The starting design was an antibody Fv set against the strands and loops of a lipocalin-like domain-containing protein from Flavobacterium branchiophilum. All structures and binding effects described here, however plausible, were computed rather than measured.

Target: MTFKNLFLIGLGMLFFSCTPSKPIEEAKINGYWEIQNVVLPDGSEKGYKVNESIDYFEIKNHKGFRKKVHPQLDGSYLVSDDFEDVKVIQQSGKSYLVYPKTKDTVKEEILQASEHFLVLKDAKGFEYQYNRQEPYSKK

Starting design, numbered sequentially along each chain: VH: EVKLLESGGGLVQPGGSLKLSCAASGFTFSDSSMNWVRQAPGKGLEWIGEIDPSGTTINYTPSLKDKFIISRDNAKNTLYLQMIKVRSEDTALYYCVREEQEKSEFDSWGQGTLVTVSA VL: QAVVTQESALTTSPGETVTLTCRSSTGAVAMGHFANWVQEKPDHLFTGLIGGTSNRVPGVPARFSGSLIGDKAALTITGAQTEDEAIYFCALEGRSDTVFGGGTKLTVL

A model of the two together, with the target as the first chain:
């Protein structure tokens, strides 16, 4: 009798021990990112070999900007004047980058933000896979 | 229908404290950034501060930072404003304001609750 | 902290197009801010009109639009109506604070 009750309690605890995916850590979004691959909605992929521009994020308190920066021969980055104001929001347990100033209020789900990888998914189902780039200099 | 209802206003003496509440309904409160805004008699609007959906990021107008504490209880769909050591210039209508997050819109305003600071 | 400046008063007529502006003391509004426009009617009835600089709040009449004009945020009322007589506040949402302008009293005669 007692072992059956302990077994049922143990089984219930196992269900509660199944943790959800780790929440996105906003600070990991910051820095320099080079596009590596795009997964299309049909599951096909397009790889990238050389990019003339890198994405730079600077976000604090859920608000910031995204800029294109251009690698230079001396290893520095030329920062363009173009930027997009960006917010990080959460909805229904998912994290998103949103761009409120765009005409369609562009929104990208953040699937992963780690030390080395950033994965973003747009509303059309395109998945953009980035590798972190080490900053050499900034400007 | 989005509804925001402030309460807890009233008469308070200088140096006293008061806690305002805002009851929210008609939307997913835990997905929304919330704001407090006040309007002193015959004056314009003054932003007091904001609190993010999770309650972990809170920003204030710098000159008001030590006068107010914003908090939220997502289980009760309630936003709070604790007022500390009130002064006569804190006499105002206090508004609860929702920010829609995707579009950065202050789209819903309560009717306000009046705080009167009188010696 | 920035000072946000609006026209103190403007007068228009029914059917006219009128533009209200919102300027930050720290420079151009285009970078680092999301502009909001809020209408105040008697007695202290506040209605959000525009957010994210150009996004019209659902249910707001199409004659209201938000934009950037040079270094300023702008609210344009295309074909003003008598019920548009009100005080209009802009708010510039930055990364760690939001600042309201002093409000523009719009008279429609």
């Amino acid at each position: 009798m007692t072992f059956k009750n302990l077994f049922l309690i143990g089984l219930g605890m196992l269900f509660f021990s199944c943790t959800p995916s780790k929440p996105i850590e906003e600070a990991k979004i910051n820095g320099y990112w080079e596009i590596q691959n795009v997964v299309l909605p049909d599951g096909s992929e397009k790889g990238y070999k050389v990019n003339e521009s890198i994405d730079y994020f600077e976000i604090k308190n859920h608000k910031g900007f995204r800029k294109k920066v251009h690698p230079q021969l001396d290893g520095s980055y030329l920062v363009s004047d173009d930027f997009e104001d960006v917010k990080v929001i959460q909805q229904s347990g998912k994290s998103y980058l949103v761009y409120p100033k765009t005409k369609d209020t562009v929104k990208e789900e953040i699937l992963q933000a780690s030390e080395h990888f950033l994965v973003l998914k747009d509303a059309k189902g395109f998945e953009y896979q980035y590798n972190r780039q080490e900053p050499y200099s900034k400007k | 229908e989005v509804k925001l209802l402030e309460s807890g206003g009233g008469l308070v003496q200088p140096g006293g404290s008061l806690k305002l509440s805002c009851a929210a309904s008609g939307f997913t409160f835990s997905d929304s950034s919330m704001n407090w805004v006040r309007q002193a008699p015959g004056k314009g609007l003054e932003w007091i501060g904001e609190i993010d959906p999770s309650g972990t990021t809170i920003n204030y107008t710098p000159s008001l930072k030590d006068k107010f504490i914003i908090s939220r209880d997502n289980a009760k769909n309630t936003l709070y404003l604790q007022m500390i050591k009130v002064r006569s210039e804190d006499t105002a209508l206090y508004y609860c304001v929702r920010e829609e997050q995707e579009k950065s819109e202050f789209d819903s305003w309560g009717q306000g609750t009046l705080v009167t600071v009188s010696a | 902290q920035a000072v946000v400046t609006q026209e103190s008063a403007l007068t228009t007529s029914p059917g006219e197009t009128v533009t209200l502006t919102c300027r930050s003391s720290t420079g151009a509004v285009a970078m680092g801010h999301f502009a909001n426009w809020v209408q105040e009617k008697p007695d202290h009835l506040f209605t959000g009109l525009i957010g994210g600089t150009s996004n019209r709040v659902p249910g707001v009449p199409a004659r209201f639009s938000g934009s950037l004009i040079g270094d300023k945020a702008a609210l344009t009322i295309t074909g003003a109506q008598t019920e548009d007589e009100a005080i209009y506040f802009c708010a510039l949402e930055g990364r760690s604070d939001t600042v309201f302008g002093g409000g523009t009293k719009l008279t429609v005669l």

Acidic side chains met target lysines: heavy-chain E50 and light-chain E93 paired with K63, heavy-chain E99 with K87, and heavy-chain E102 with K107. CDR-L1 lay against target D85 and K101, and CDR-H2 against target H62.

## Variant 1

Light-chain F34R replaced a CDR-L1 ring resting on target D85, K87, P100 and K101, while light-chain R95K altered a CDR-L3 contact with target K63, G64 and F65. The predicted verdict was a large loss. No reliable pose emerged, though arginine may have been repelled by the lysines around the ring's site.

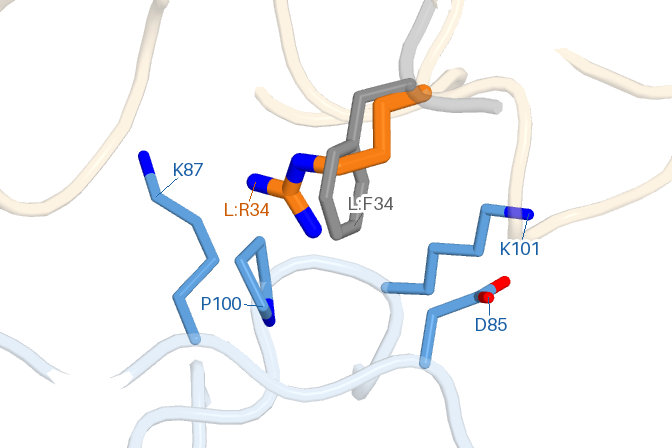
Light-chain F34R is laid onto the earlier pose, with the old side chain gray, the new one orange, and target D85, K87, P100 and K101 blue. Dashes in these pictures mark polar contacts in a single prediction; the description keeps to bonds found in a majority of the models.

## Variant 2

Light-chain S54P changed a CDR-L2 serine grazing target K101, and light-chain R95P removed the arginine lying along target K63 to F65. The predicted effect on binding was favorable, and both were carried forward. Light-chain P54 packed against target K101, while light-chain P95 only brushed the target. Stiffer loops or less positive charge may have helped, but neither substitution was tested alone.

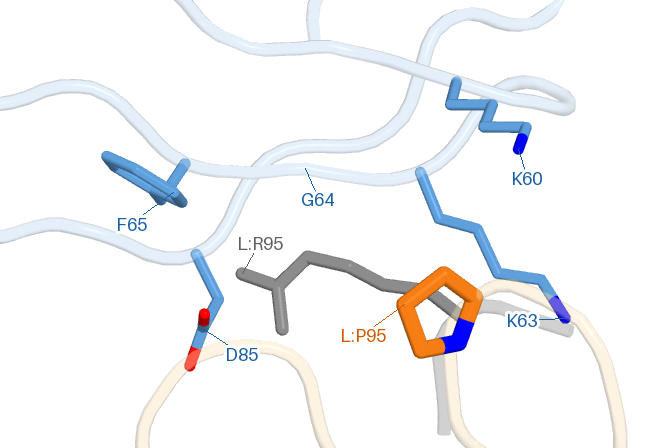
Light-chain R95P is shown with target K60, K63, G64 and F65.

## Variant 3

Light-chain A30T was built from the running best, where the alanine's backbone hydrogen-bonded to target K101. It was predicted to be the weaker binder. Threonine held no steady contact, the pose shifted, and heavy-chain E50 lost its salt bridge to target K63. A branched side chain perhaps fitted this loop poorly.

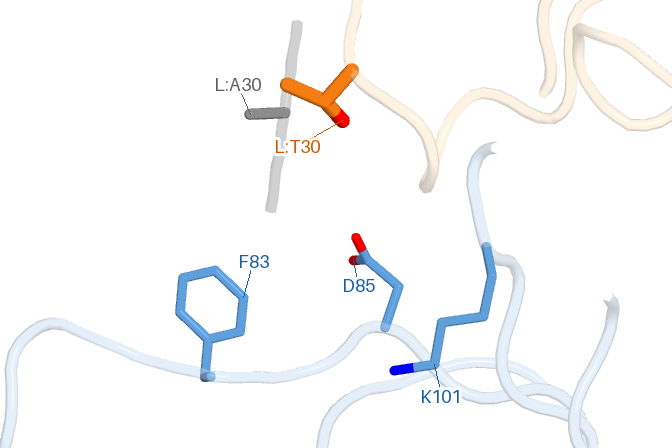
Light-chain A30T is shown with target F83, D85 and K101.

## Variant 4

Heavy-chain S104A removed a CDR-H3 hydroxyl bonded to target K87, and light-chain F34H replaced the ring against that same lysine. The computed verdict was a large loss. The complex could not be placed reliably, perhaps because both substitutions weakened the hold around target K87.

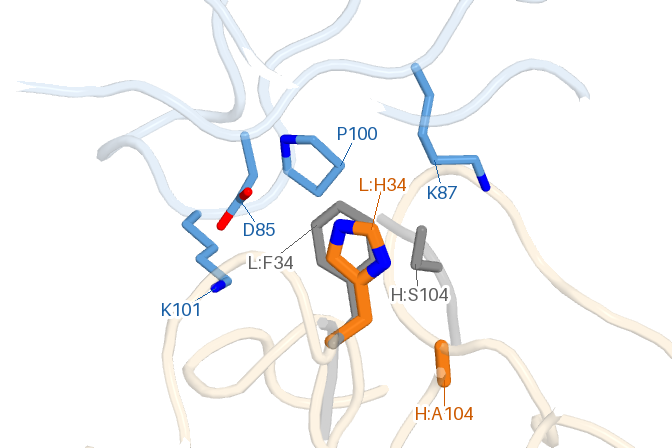
Light-chain F34H and heavy-chain S104A are laid onto the earlier pose beside target D85, K87, P100 and K101.

## Variant 5

Heavy-chain D52G removed a side chain hydrogen-bonded to target H62, and light-chain M31A shortened one lying on target F65 and F83. The modelled effect on binding was detrimental. The alanine still reached target F83, but the glycine had no lasting contact. Losing the histidine bond plausibly contributed, although the pairing obscured the cause.

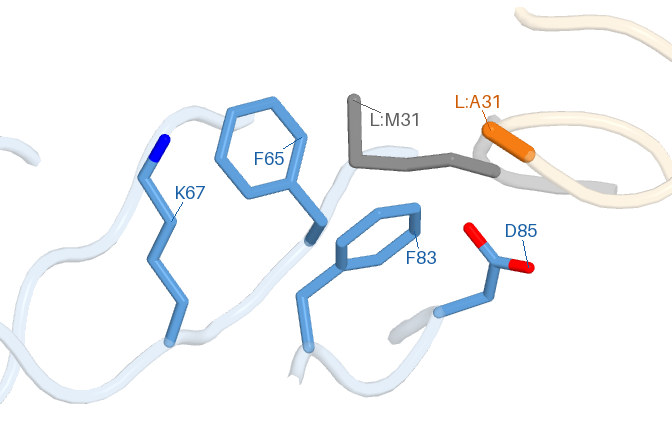
Light-chain M31A is shown with target F65 and F83.

## Variant 6

This variant combined heavy-chain K103Q, at a CDR-H3 contact with target T105, and light-chain G32E, where the backbone bonded to target D85. It was predicted to bind far more weakly than the running best. No dependable pose was found, but glutamate might have crowded the loop or repelled target D85.

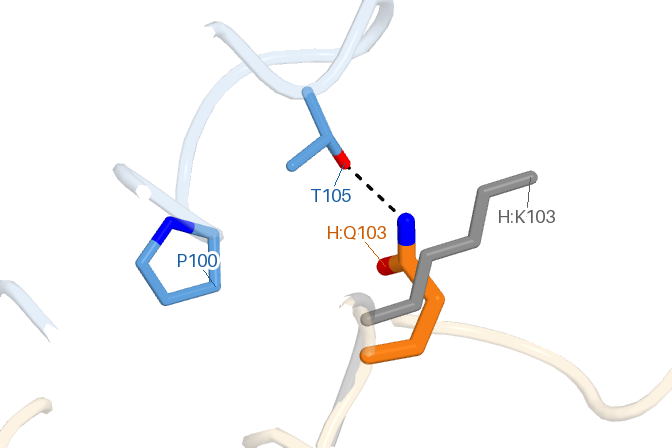
Heavy-chain K103Q is shown with target P100 and T105.

## Variant 7

Light-chain M31G removed the CDR-L1 side chain resting on target F65 and F83. The predicted verdict was a gain, making this the running best. The new glycine's backbone bonded to target D85, and light-chain G32 gained a backbone bond with target G64. Light-chain V29 took over the bond to target K101 from light-chain A30. Glycine probably let the loop settle closer to the target's strands.

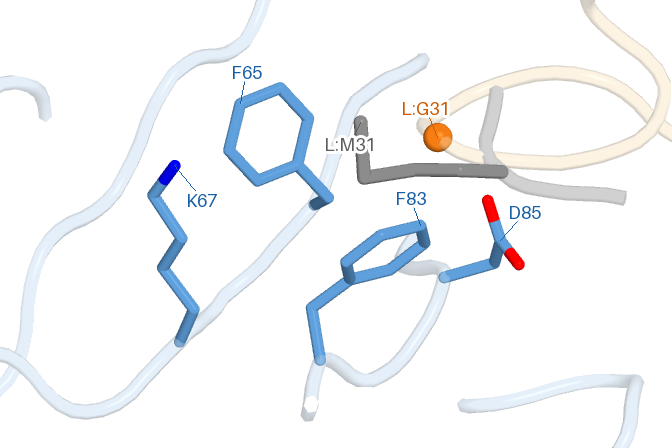
Light-chain M31G is shown with target F65, F83 and D85.

## Variant 8

Light-chain F34Y added a hydroxyl to the ring beside target K87 and P100, and light-chain P54Q replaced the proline on target K101. The predicted effect on binding was strongly detrimental. Tyrosine kept the ring's contacts and glutamine bonded to the target K101 backbone, but CDR-L1 lost its newly gained backbone bonds. Either substitution may have disturbed that close fit.

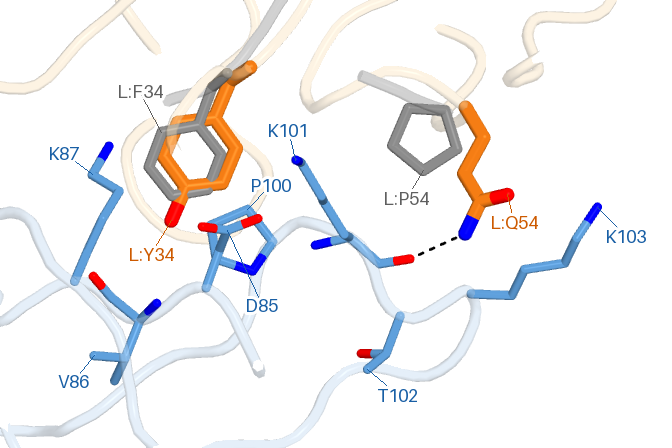
Light-chain F34Y and P54Q are shown with target D85, K87, P100 and K101.

## Variant 9

Light-chain S96D was built at a CDR-L3 serine that skimmed target K60 and N61. It was predicted to be the stronger binder and became the running best. Aspartate formed a salt bridge with target K60, likely turning a marginal contact into a useful one. Light-chain F34 also gained contact with target K63.

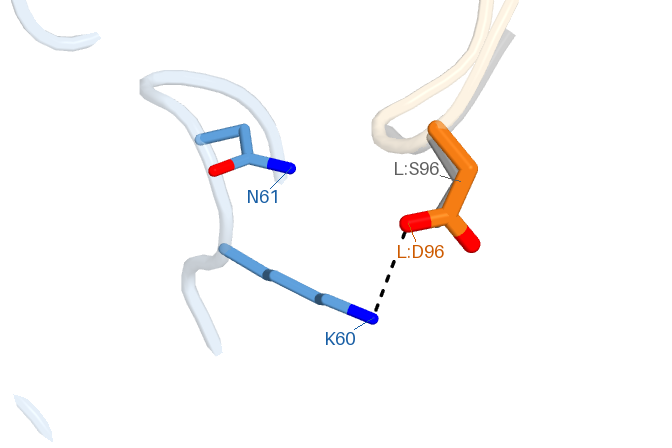
Light-chain S96D is shown with target K60 and N61.

## Variant 10

Light-chain F34L replaced the ring now touching target K63, D85, K87, P100 and K101. The computed verdict was a loss. Leucine kept all of these except K63, and light-chain G31 lost its bond to target D85. Hydrophobicity alone seemed insufficient without phenylalanine's shape.

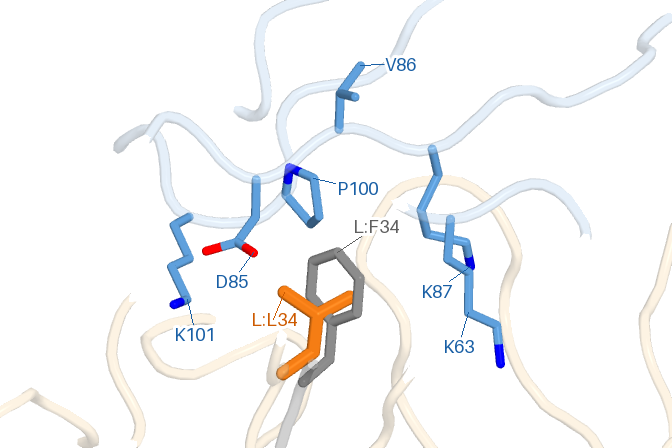
Light-chain F34L is shown with target K63, D85, K87, P100 and K101.

## Variant 11

Light-chain T53H enlarged a CDR-L2 residue lying against target K101. The predicted effect on binding was strongly detrimental. Histidine kept that contact, but CDR-L1 lost backbone bonds to target D85 and G64, suggesting that the added bulk unsettled the neighboring loop.

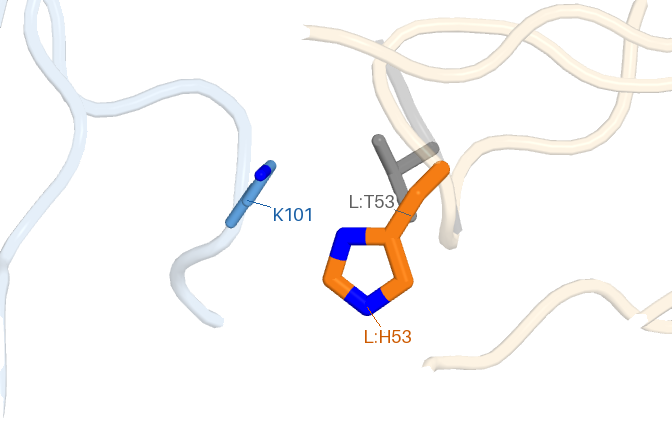
Light-chain T53H is shown with target K101.

## Variant 12

Heavy-chain D31E lengthened a CDR-H1 residue touching target Q91, while heavy-chain E102Q neutralized a CDR-H3 partner of target Q91 and K107. The variant was predicted to be neither stronger nor weaker, and was not kept. The new glutamate bonded to the target S92 backbone, and the glutamine moved to target V98 and T105. These contacts may have offset the lost salt bridge.

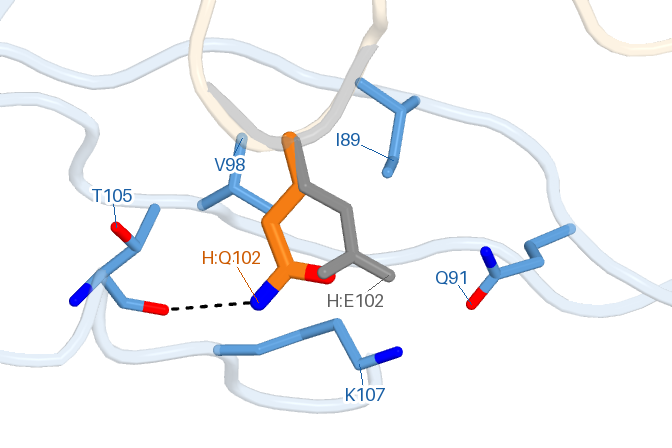
Heavy-chain E102Q is shown with target Q91, V98, T105 and K107.

## Variant 13

Light-chain G32R replaced the glycine whose backbone bonded to target G64 and D85. The predicted verdict was a loss. Arginine merely grazed target D85, and light-chain E93 lost a salt bridge with target K87. Since the variant carrying glutamate here also fared poorly, size or backbone freedom probably mattered more than charge.

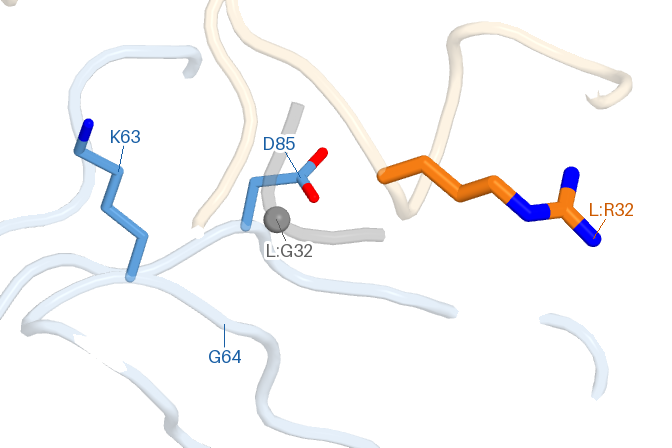
Light-chain G32R is shown with target K63, G64 and D85.

## Variant 14

Heavy-chain D52N neutralized the CDR-H2 aspartate bonded to target H62. The modelled effect on binding was detrimental. Asparagine scarcely reached the histidine. Together with the earlier glycine variant, this suggested that the contact depended on the carboxylate.

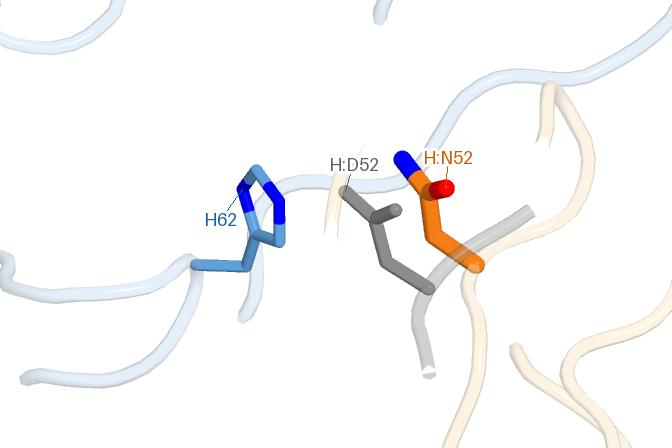
Heavy-chain D52N is shown with target H62.

## Variant 15

Heavy-chain S104Y was built from the running best, whose serine bonded to target K87 and touched target P100. It was predicted to be the weaker binder. Tyrosine found no stable contact, and light-chain G32 lost its bond with target G64. The site likely suited a small hydroxyl, which the earlier alanine also lacked.

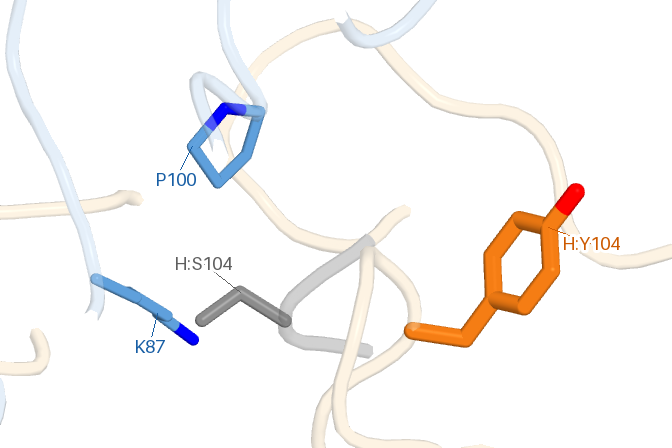
Heavy-chain S104Y is shown with target K87 and P100.

## Variant 16

Heavy-chain T57I altered a CDR-H2 contact with target N61, and light-chain F34Q replaced the ring among target K63, K87 and K101. The computed verdict was a large loss. Isoleucine touched target N61 and H62, while glutamine made only glancing contacts. Losing the ring was the likelier cause, though this variant did not isolate it.

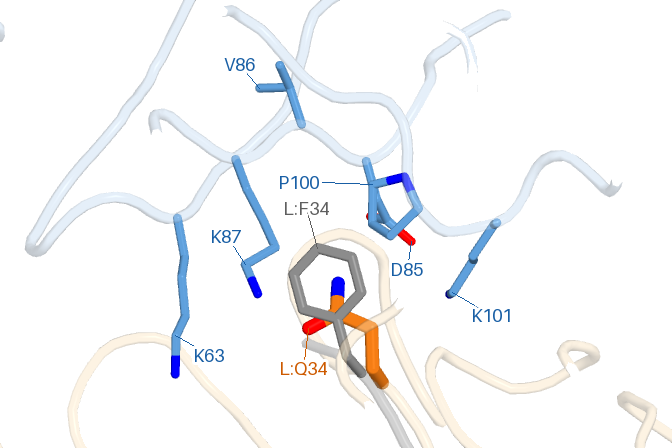
Light-chain F34Q is shown with target K63, D85, K87, P100 and K101.

## Variant 17

Heavy-chain E99D shortened the CDR-H3 glutamate paired with target K87. The predicted effect on binding was neutral, and the running best stood. Aspartate lost the salt bridge, which was perhaps dispensable because the lysine had other partners.

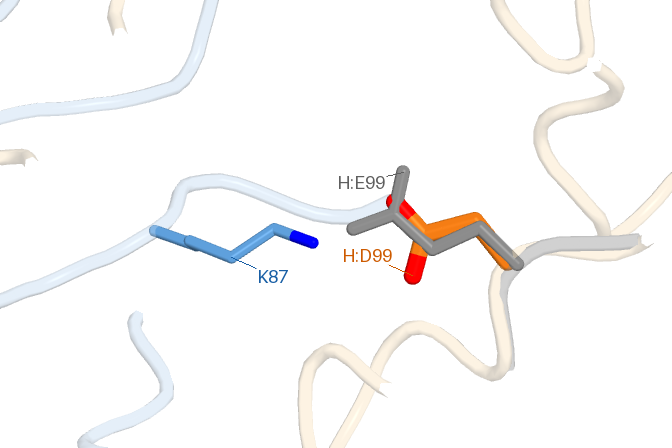
Heavy-chain E99D is shown with target K87.

## What this target wants

The overall best was variant 9, carrying light-chain M31G, S54P, R95P and S96D. It was predicted to bind far better than the starting design, with a confidently modelled interface.

Final design: VH: EVKLLESGGGLVQPGGSLKLSCAASGFTFSDSSMNWVRQAPGKGLEWIGEIDPSGTTINYTPSLKDKFIISRDNAKNTLYLQMIKVRSEDTALYYCVREEQEKSEFDSWGQGTLVTVSA VL: QAVVTQESALTTSPGETVTLTCRSSTGAVAGGHFANWVQEKPDHLFTGLIGGTPNRVPGVPARFSGSLIGDKAALTITGAQTEDEAIYFCALEGPDDTVFGGGTKLTVL

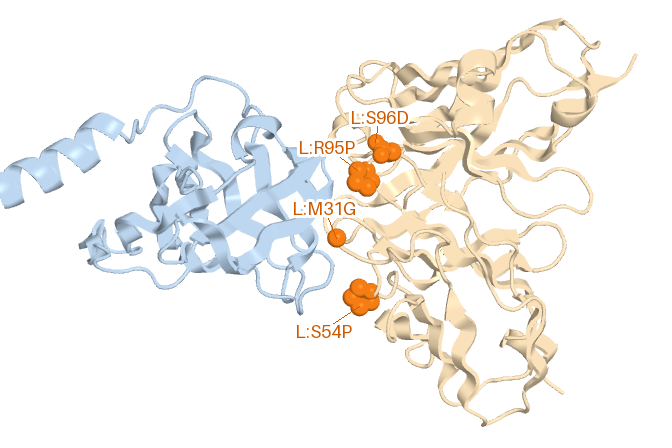
The final complex is shown with the target pale blue, the binder pale orange and the changed side chains as orange spheres.

The predictions favored a close backbone fit between CDR-L1 and target G64, D85 and K101, with glycine at light-chain 31 and 32 and alanine at light-chain 30. Phenylalanine was preferred at light-chain 34, although only leucine was tested there alone. Threonine suited light-chain 53, and prolines at light-chain 54 and 95 were favored as a pair.

Across this lysine-rich surface, the predictions favored aspartate at light-chain 96 for target K60, aspartate at heavy-chain 52 for target H62, and serine at heavy-chain 104 for target K87. Heavy-chain E50 and light-chain E93 paired with target K63 but were never varied, while the salt bridges from heavy-chain 99 and 102 appeared less important. The changes to avoid, by these predictions, were added bulk in or beside CDR-L1 and any replacement of its phenylalanine.